The target was a DUF1858 domain-containing protein from Bacillota, and the sequence used may be only one domain of it.

Target sequence: MARTITKDMLIPEILEMDPYIANMLMAQGMHCISCYAAAGESLAEAMFVHGYSADDIDVMVNELNDYLKQKEEYEAENDAEARKAAGVEPADASSENV

The site was mostly helical. One stretch, from Pro19 to Tyr36, offered Tyr20, Ala22, Asn23, Met24, Met26, Ala27, His31 and Ile33. The other, from Asp66 to Glu81, offered Tyr67, Gln70, Lys71, Tyr74, Glu77 and Asn78. Greasy and aromatic surface therefore lay beside polar groups, with acids towards one end. No laboratory measurements were used: the structures and the judgements of binding were all computed, and whether any of these designs really binds is unknown.

The starting point was a 93-residue minibinder that met the target mainly through its first two helices. Each candidate below was built on the working design, meaning the best version so far, and compared with it.

Starting design: SLSKKMKFAEFILRNISRVMDGFYEEAIKSPEHIEFAIEMVENRLEMLRDLMRAFEKEDQENEEVRELLEELRKWYRRLEELEEKLKEKLKKQ

In silico complex, binder last:
């Protein structure tokens, strides 16, 4: 995992990491468009303003990092399979045609 | 491994299901909200397309793969309809 999200990171920094992250925030109830436009707020600050507890913030951070880890693993698995399908292993390509 | 790919797909489906609660009502509050909502739906559609392509390459005799792919396609169609609805709403603003 190249990058890990912390509660003190700014919302714009987090959103730049992955185009799907806004959907992760929405799943936890952050539907406010102004939250995503706020340039100076950390994740924790934005969530406190919307009435979330410290425990809720920890859950959000864990969910975001779980998403990033799982997506990284998923992409790595797909990458390895795409290389095999494209014949990157030429020595055995003919023997696998059964 | 297939297990990790299936876990990720299930994670995404759970996320999409949770996001949809109240999504349309929030989206139609203003033209700016509608435009943001369309962008979010397009991100979901792109994710689902990638997942569908990944699972279309898996062994279709595996029942779990078939069931998962069917659910991915069902959500894809639902979100396409939602995007059209949002775009029509935006034109009427």
């Amino acid at each position: 995992m190249a990058r890990t999200i912390t509660k003190d990171m700014l919302i714009p920094e987090i959103l730049e990491m992955d185009p799907y992250i806004a959907n992760m925030l929405m799943a936890q109830g952050m539907h406010c468009i102004s939250c995503y436009a706020a340039a100076g707020e950390s994740l924790a600050e934005a969530m406190f303003v919307h009435g979330y507890s410290a425990d809720d913030i920890d859950v959000m951070v864990n969910e975001l990092n779980d998403y990033l880890k799982q997506k990284e693993e998923y992409e790595a698995e797909n990458d390895a399979e795409a290389r095999k399908a494209a014949g990157v292993e030429p020595a055995d390509a003919s023997s696998e045609n059964v | 491994s297939l297990s990790k790919k299936m876990k990720f797909a299930e994670f995404i489906l759970r996320n999409i299901s949770r996001v949809m609660d109240g999504f349309y009502e929030e989206a139609i509050k203003s033209p700016e909200h509608i435009e943001f909502a369309i962008e979010m739906v397009e991100n979901r559609l792109e994710m689902l397309r990638d997942l569908m392509r990944a699972f279309e390459k898996e062994d279709q005799e595996n029942e779990e793969v078939r069931e998962l792919l069917e659910e991915l396609r069902k959500w894809y169609r639902r979100l396409e309809e939602l995007e059209e609805k949002l775009k029509e709403k935006l034109k009427k603003q």

The first candidate put arginine in place of Asn43, on helix 2 of the binder. Honestly, the arginine mutant looked like a wash in the predictions, and the working design stayed as it was. Asn43 had packed against the target's Pro19 and hydrogen-bonded to its backbone; arginine kept only the bond. Binder residue Arg44 also lost its hydrogen bond to the target's Asn23. The contacts don't explain why these losses cost nothing.

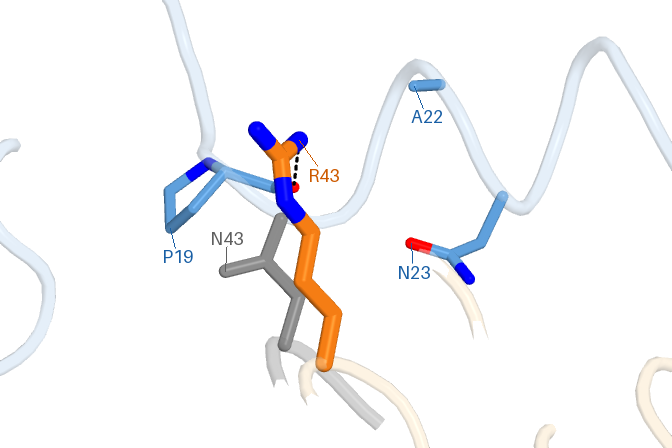
Arginine in place of Asn43 (orange, old side chain gray), with the target's Pro19, Ala22 and Asn23 in blue. These views use one predicted model apiece and draw its polar contacts as dashes; the description keeps to bonds found in a majority of the models.

The next candidate carried two edits, glutamate in place of Phe8 on helix 1 and isoleucine in place of Met47 on helix 2. Owing to this pair, the complex was predicted to weaken greatly, and the edits were dropped. Phe8 had lain against the target's Tyr67, Gln70, Lys71 and Tyr74, and Met47 against Tyr20 and Tyr67. The model could not place the variant reliably, so its new contacts can't be read. A charged group probably suited the aromatic surface under Phe8 poorly, though the share due to Met47 is unknown.

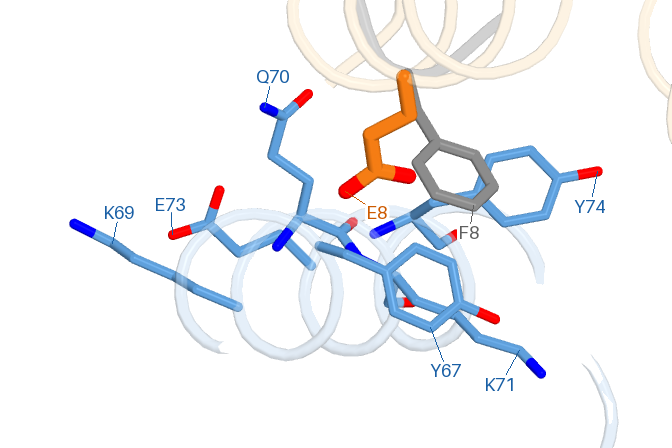
Glutamate in place of Phe8, laid onto the earlier design's pose, near the target's Tyr67, Gln70, Lys71 and Tyr74.

Leucine in place of Lys5, near the start of helix 1, came next. Provided leucine was present, the binder's hold on the target was predicted to loosen a great deal, so Lys5 was kept. Lys5 had packed on the target's Tyr74 and Glu77, hydrogen-bonded to Asn78 and formed a salt bridge with Glu81. Leucine kept only the Tyr74 contact. A likely reason is that a greasy side chain was a poor match for this polar edge.

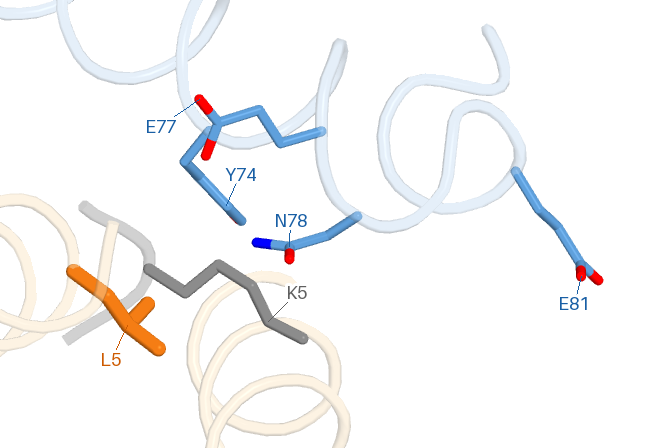
Leucine in place of Lys5, with the target's Tyr74, Glu77, Asn78 and Glu81.

Another candidate combined asparagine in place of Lys7, on helix 1, with leucine in place of His33, on helix 2. With both edits made, binding would probably be untouched, according to the predictions; neither was carried forward. Lys7 had only grazed the target's Gln70, and asparagine did the same. His33 had packed on the target's Ile33, whereas leucine merely brushed His31. The first swap had little contact to lose, but the pair can't show whether the second carried a hidden cost.

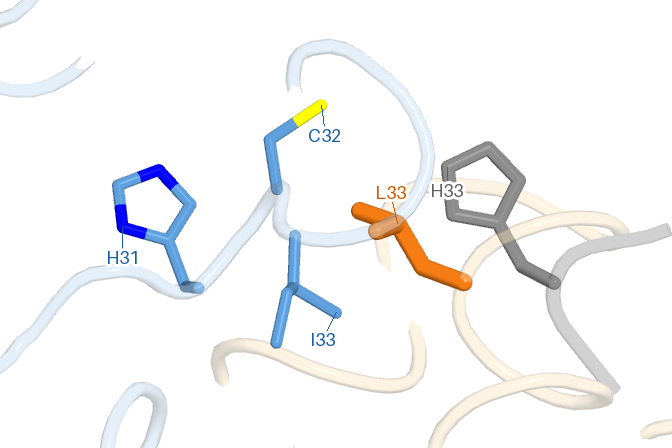
Leucine in place of His33, with the target's His31, Cys32 and Ile33.

Then came methionine in place of Lys5 together with phenylalanine in place of Met40, on helix 2. After these edits, the binder was predicted to bind much more loosely, and the working design was unchanged. Lys5 had its polar partners at Asn78 and Glu81, while Met40 packed on the target's Ala22 and Met26. No dependable pose emerged for the variant. Methionine, like leucine, put a greasy group at the polar edge, which may account for part of the loss; the effect of phenylalanine can't be separated.

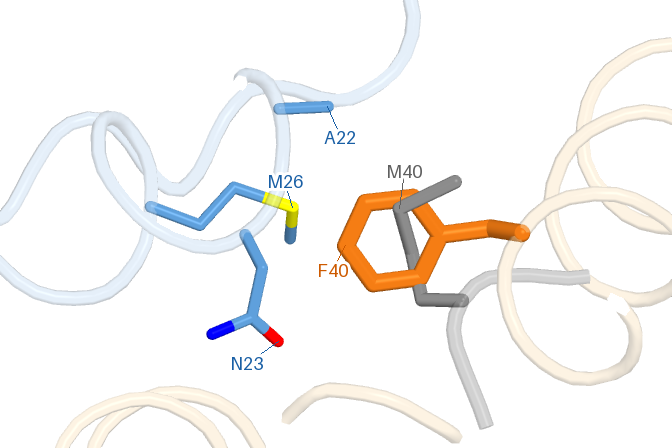
Phenylalanine in place of Met40, with the target's Ala22, Asn23 and Met26.

Met40 was next changed alone, to asparagine. Honestly, the asparagine mutant looked like a step backward in the predictions, and it was not kept. The new residue still packed on the target's Met26 and gained a backbone hydrogen bond to Asn23, but lost Ala22. Nearby, the binder's Asn15 lost its contacts with Tyr20 and Asn23, apart from its hydrogen bond to Tyr20. A polar side chain was probably a weaker match for the greasy surface here.

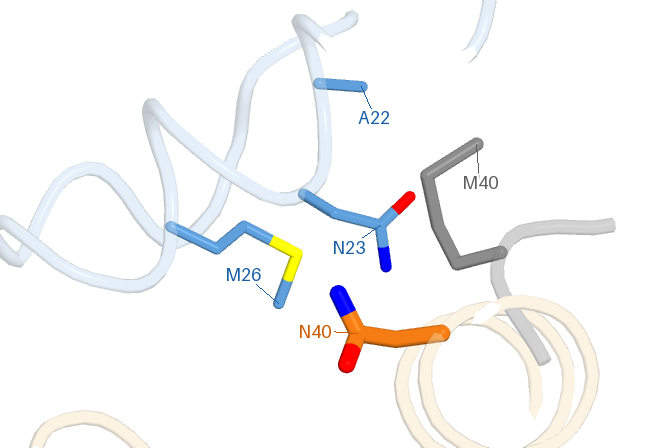
Asparagine in place of Met40, with the target's Ala22, Asn23 and Met26.

The following candidate changed two neighbours on helix 2, with leucine in place of Asn43 and aspartate in place of Arg44. Owing to the two edits, the complex was predicted to strengthen, and it became the working design. Leu43 still packed on the target's Pro19, though without the hydrogen bond to its backbone. Arg44 had packed on and hydrogen-bonded to Asn23; Asp44 hydrogen-bonded to both Tyr20 and Asn23. The extra polar partner may have helped, but the credit can't be divided between the edits.

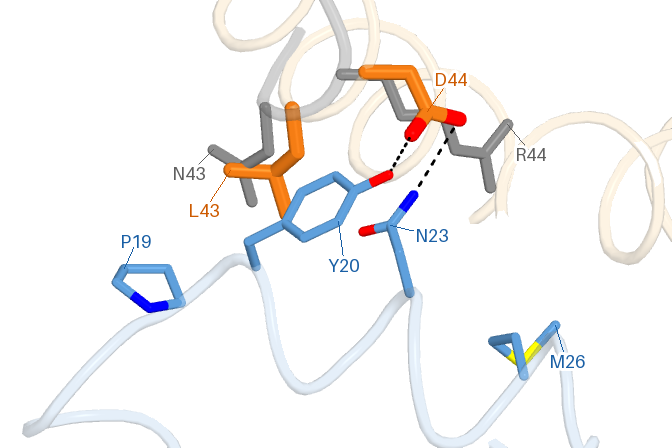
Leucine in place of Asn43 and aspartate in place of Arg44, with the target's Pro19, Tyr20, Asn23 and Met26.

Two helix 1 aromatics were then replaced together, with valine in place of Phe8 and serine in place of Phe11. Provided both edits were present, the binder's hold was predicted to loosen a great deal, and they were set aside. Phe8 had covered Tyr67, Gln70, Lys71 and Tyr74 on the target; Phe11 had packed on Met24 and Tyr67. The variant had no trustworthy pose. Losing so much greasy surface is a plausible cause, shared in unknown proportion.

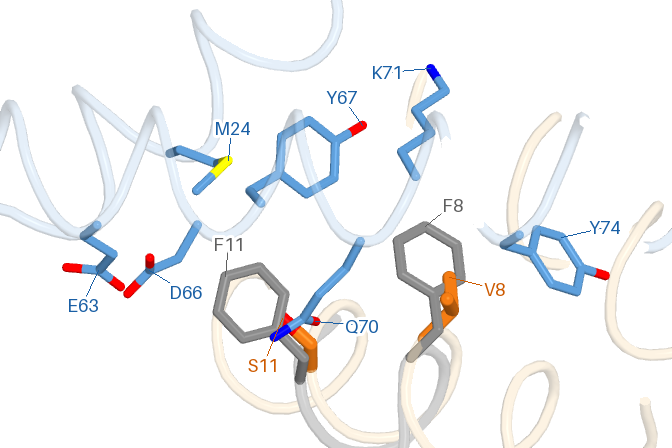
Valine in place of Phe8 and serine in place of Phe11, near the target's Met24, Tyr67, Gln70 and Tyr74.

Lys5 returned in the next candidate, this time replaced by glutamate. With this edit made, binding would probably be untouched, by the computed ranking, so Lys5 stayed. Glutamate kept the packing on the target's Tyr74 and Glu77 but gave up the salt bridge with Glu81. The contacts don't show why an acid was tolerated so near other acids. Set beside leucine's result, it hints that a polar side chain mattered more here than a positive one.

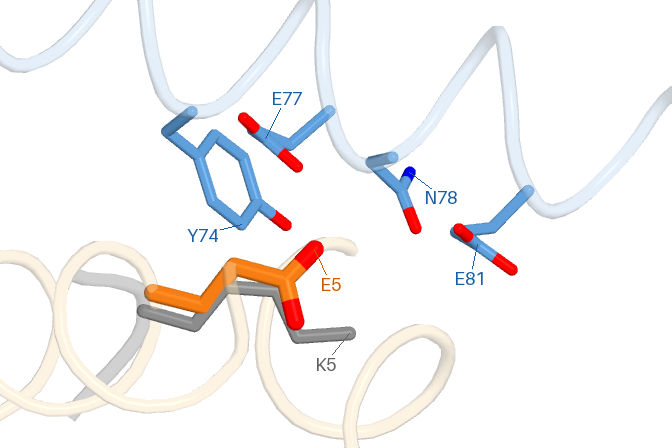
Glutamate in place of Lys5, with the target's Tyr74, Glu77, Asn78 and Glu81.

Next, tyrosine in place of Phe11 was paired with leucine in place of Phe23, further along helix 1. After these edits, the binder was predicted to bind more loosely, and neither was adopted. Tyr11 kept Met24 and Tyr67 and added a hydrogen bond to the backbone of the target's Glu63, while Leu23 still packed on Met26. On paper nothing was lost, so the contacts leave the decline unexplained.

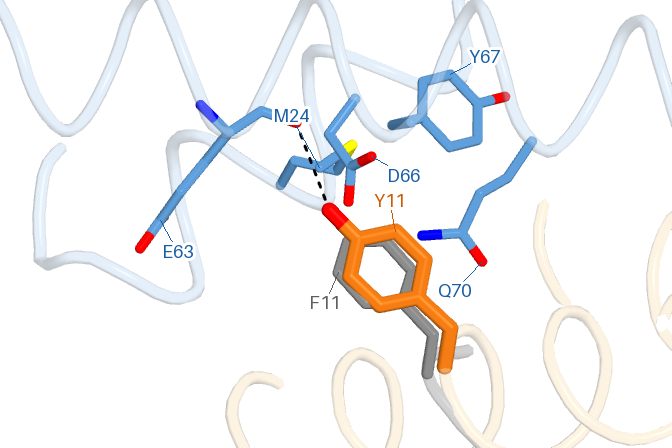
Tyrosine in place of Phe11, with the target's Met24, Glu63, Asp66, Tyr67 and Gln70.

Two arginines followed, one in place of Ser1 in the leading loop and one in place of Gly22 on helix 1. Honestly, the double arginine mutant looked like a step backward in the predictions, and the working design held. Ser1's backbone hydrogen bond to the target's Glu77 disappeared. Arg22 gained a hydrogen bond to the backbone of Ala27, where glycine had only skimmed His31, but the binder's Val19 lost its packing on Met26. The bulk added at position 22 may have disturbed its surroundings, though neither edit was isolated.

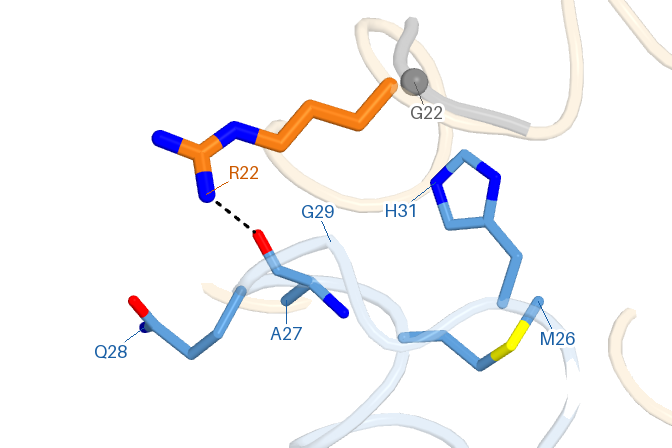
Arginine in place of Gly22, with the target's Met26, Ala27, Gln28, Gly29 and His31.

Isoleucine in place of Ala54, late in helix 2, was tried next. Owing to isoleucine, the complex was predicted to weaken, and alanine was retained. Both side chains packed on the target's Tyr74. With isoleucine, however, the binder's Leu51 lost its own packing on Tyr74, and Lys5 lost Glu77. The larger side chain probably crowded its neighbours.

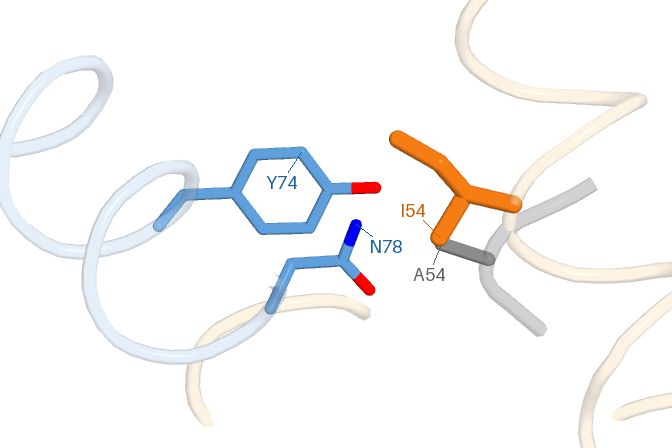
Isoleucine in place of Ala54, with the target's Tyr74 and Asn78.

The next candidate put leucine in place of Phe11. Provided leucine was present, the binder's hold was predicted to tighten, and the edit joined the working design. Leu11 kept the packing on the target's Met24 and Tyr67 and added Gln70. Elsewhere on the binder, Lys7 now packed on Gln70 and Leu43 on Asn23. A greasy side chain smaller than phenylalanine seemingly suited this spot better.

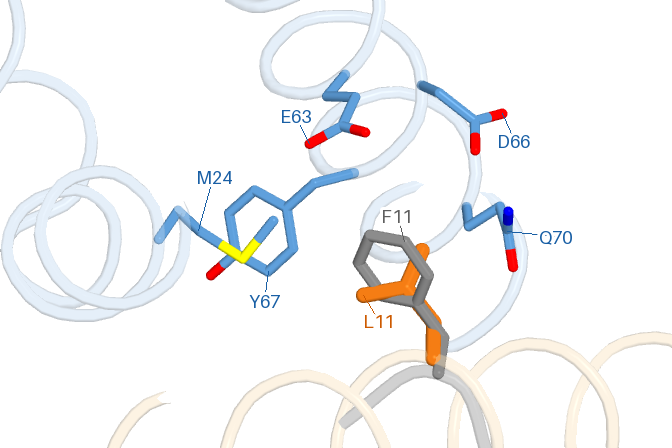
Leucine in place of Phe11, with the target's Met24, Glu63, Asp66, Tyr67 and Gln70.

Alanine in place of Glu84, on helix 3, was a test away from the interface. With this edit made, binding would probably be untouched, as computed, and the working design was kept. Neither side chain had a steady contact with the target, which fits the flat result. Asn15's hydrogen bond to the target's Tyr20 vanished without any predicted penalty.

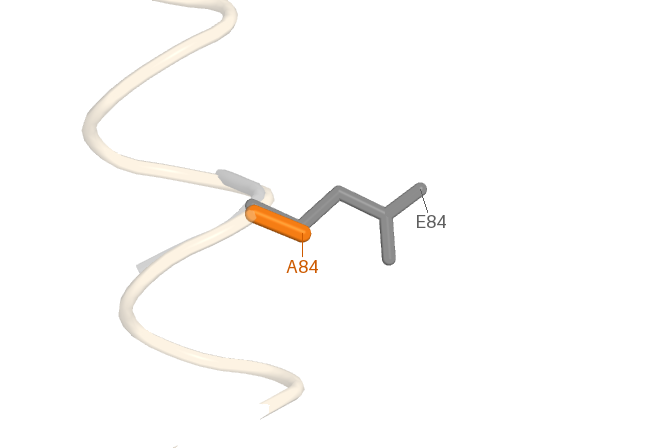
Alanine in place of Glu84, with no target residue close enough to be drawn.

Helix 1 then took alanine in place of Leu11 and valine in place of Ile16. After these edits, the binder was predicted to bind more loosely, and both were discarded. Leu11 had packed on the target's Met24, Tyr67 and Gln70; alanine only skimmed Gln70. Position 16 made slight contact with Tyr20 either way. Alanine was probably too small to fill the space, although valine's part was not tested separately.

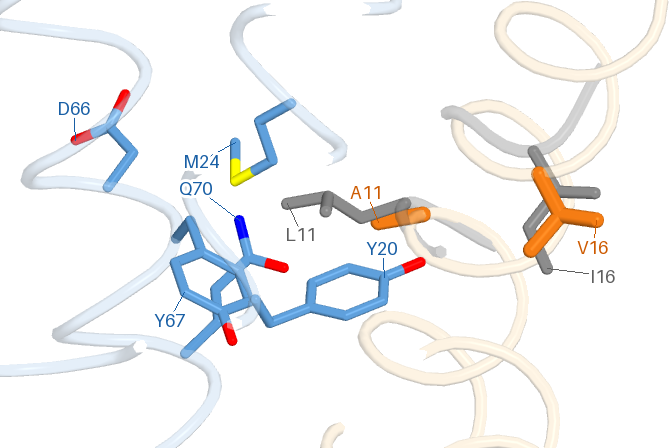
Alanine in place of Leu11 and valine in place of Ile16, with the target's Tyr20, Met24, Asp66, Tyr67 and Gln70.

Asparagine in place of Val19, on helix 1, followed. Honestly, the asparagine mutant looked like an improvement in the predictions, and it was carried forward. Val19 had packed on the target's Met26 and Ala27. Asparagine kept both contacts and added hydrogen bonds to the backbones of Asn23 and Ala27, while the binder's Glu26 gained one to His31. The likely gain was polar bonding without loss of packing.

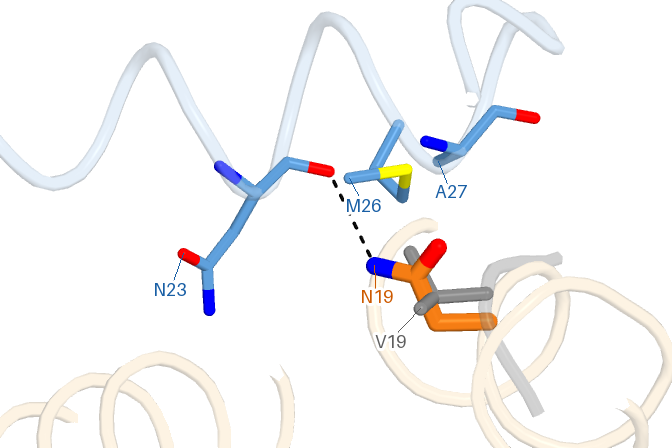
Asparagine in place of Val19, with the target's Asn23, Met26 and Ala27.

Another candidate had arginine in place of Leu51, on helix 2. Owing to arginine, the complex was predicted to weaken, and leucine stayed. Arg51 kept the packing on the target's Tyr74 and even added a hydrogen bond to it. Yet Lys5 lost Glu77, Leu11 lost Met24, and Asn15 lost its bond to the backbone of Asn23. The larger, charged side chain may have cost more nearby than its new bond returned.

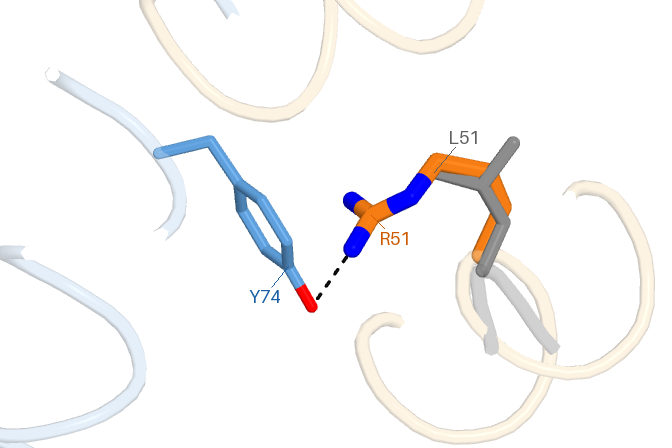
Arginine in place of Leu51, with the target's Tyr74.

Valine in place of Phe8 was then tested alone. Provided valine was present, the binder's hold was predicted to loosen a great deal, so Phe8 remained. Valine still reached the target's Gln70 and Tyr74 but gave up Tyr67 and Lys71. It was probably too small to cover what phenylalanine had covered, and here no second edit shared the blame.

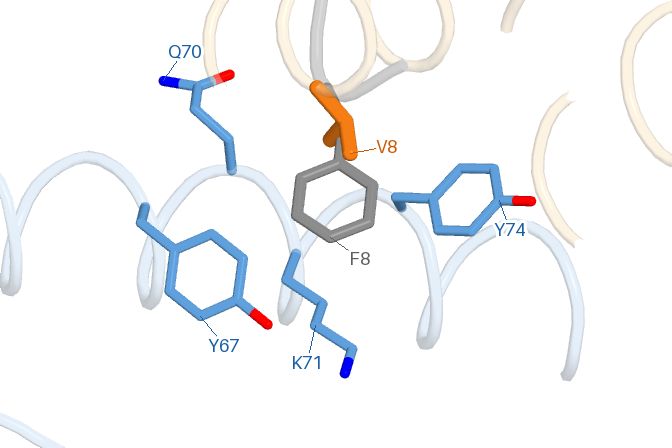
Valine in place of Phe8, with the target's Tyr67, Gln70, Lys71 and Tyr74.

Leucine in place of Met40 was also tried. With this edit made, binding would probably be untouched, on the predictions, and methionine was kept. Leucine held the packing on the target's Asn23 and Met26 and the backbone hydrogen bond to Asn23, and it added Ala22, while the binder's Leu43 lost Tyr20. The two side chains are similar in size and greasiness, which fits the level result.

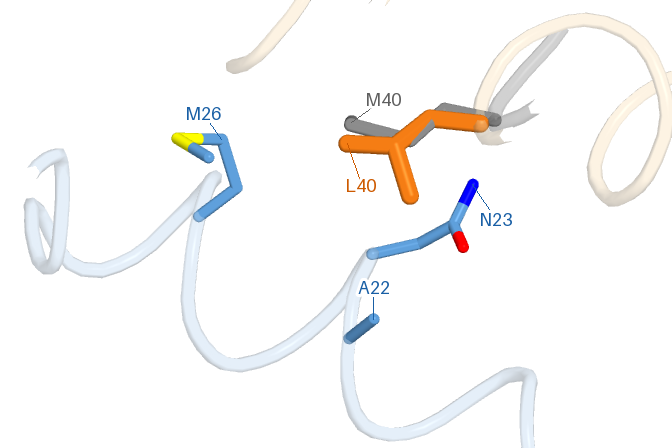
Leucine in place of Met40, with the target's Ala22, Asn23 and Met26.

The overall best was therefore the working design with Leu11, Asn19, Leu43 and Asp44, predicted to bind far better than the starting design.

Final design: SLSKKMKFAELILRNISRNMDGFYEEAIKSPEHIEFAIEMVELDLEMLRDLMRAFEKEDQENEEVRELLEELRKWYRRLEELEEKLKEKLKKQ

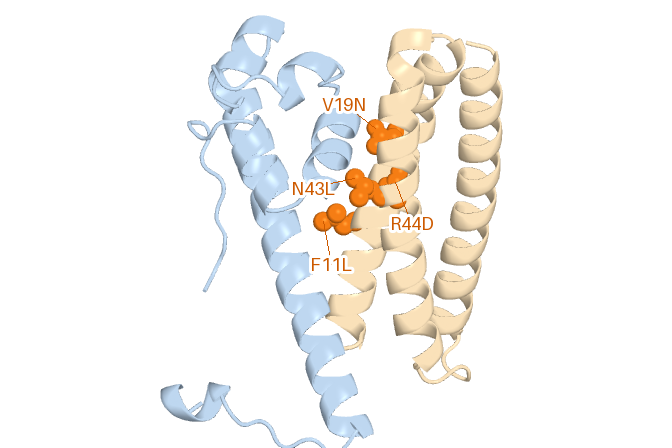
The whole final complex, target pale blue and binder pale orange, with the side chains that differ from the start as orange spheres.

The predictions favor a binder that keeps a large aromatic at position 8, over the target's Tyr67, Gln70, Lys71 and Tyr74; valine alone was computed to be far worse there. Position 11 favored leucine over phenylalanine, and the paired tests with tyrosine, serine and alanine all fell short. Position 40 wanted a greasy, medium-sized side chain, with methionine and leucine level and asparagine worse. At position 19, asparagine was favored because it could probably pack and bond to the target's backbone at once.

Position 5, beside the target's Glu77 and Glu81, favored a polar side chain: lysine and glutamate ranked level, leucine fell far behind, and methionine did too, though in a pair. Positions 43 and 44 did well as leucine and aspartate, but only as a couple. Near Tyr74, the predictions favored leaving Leu51 and small Ala54 alone.

What to avoid, on this evidence, is shrinking or charging position 8, putting grease at position 5, and adding bulk at position 54. An added hydrogen bond was no guarantee either, since arginine at position 51 gained one and was still predicted to bind less well.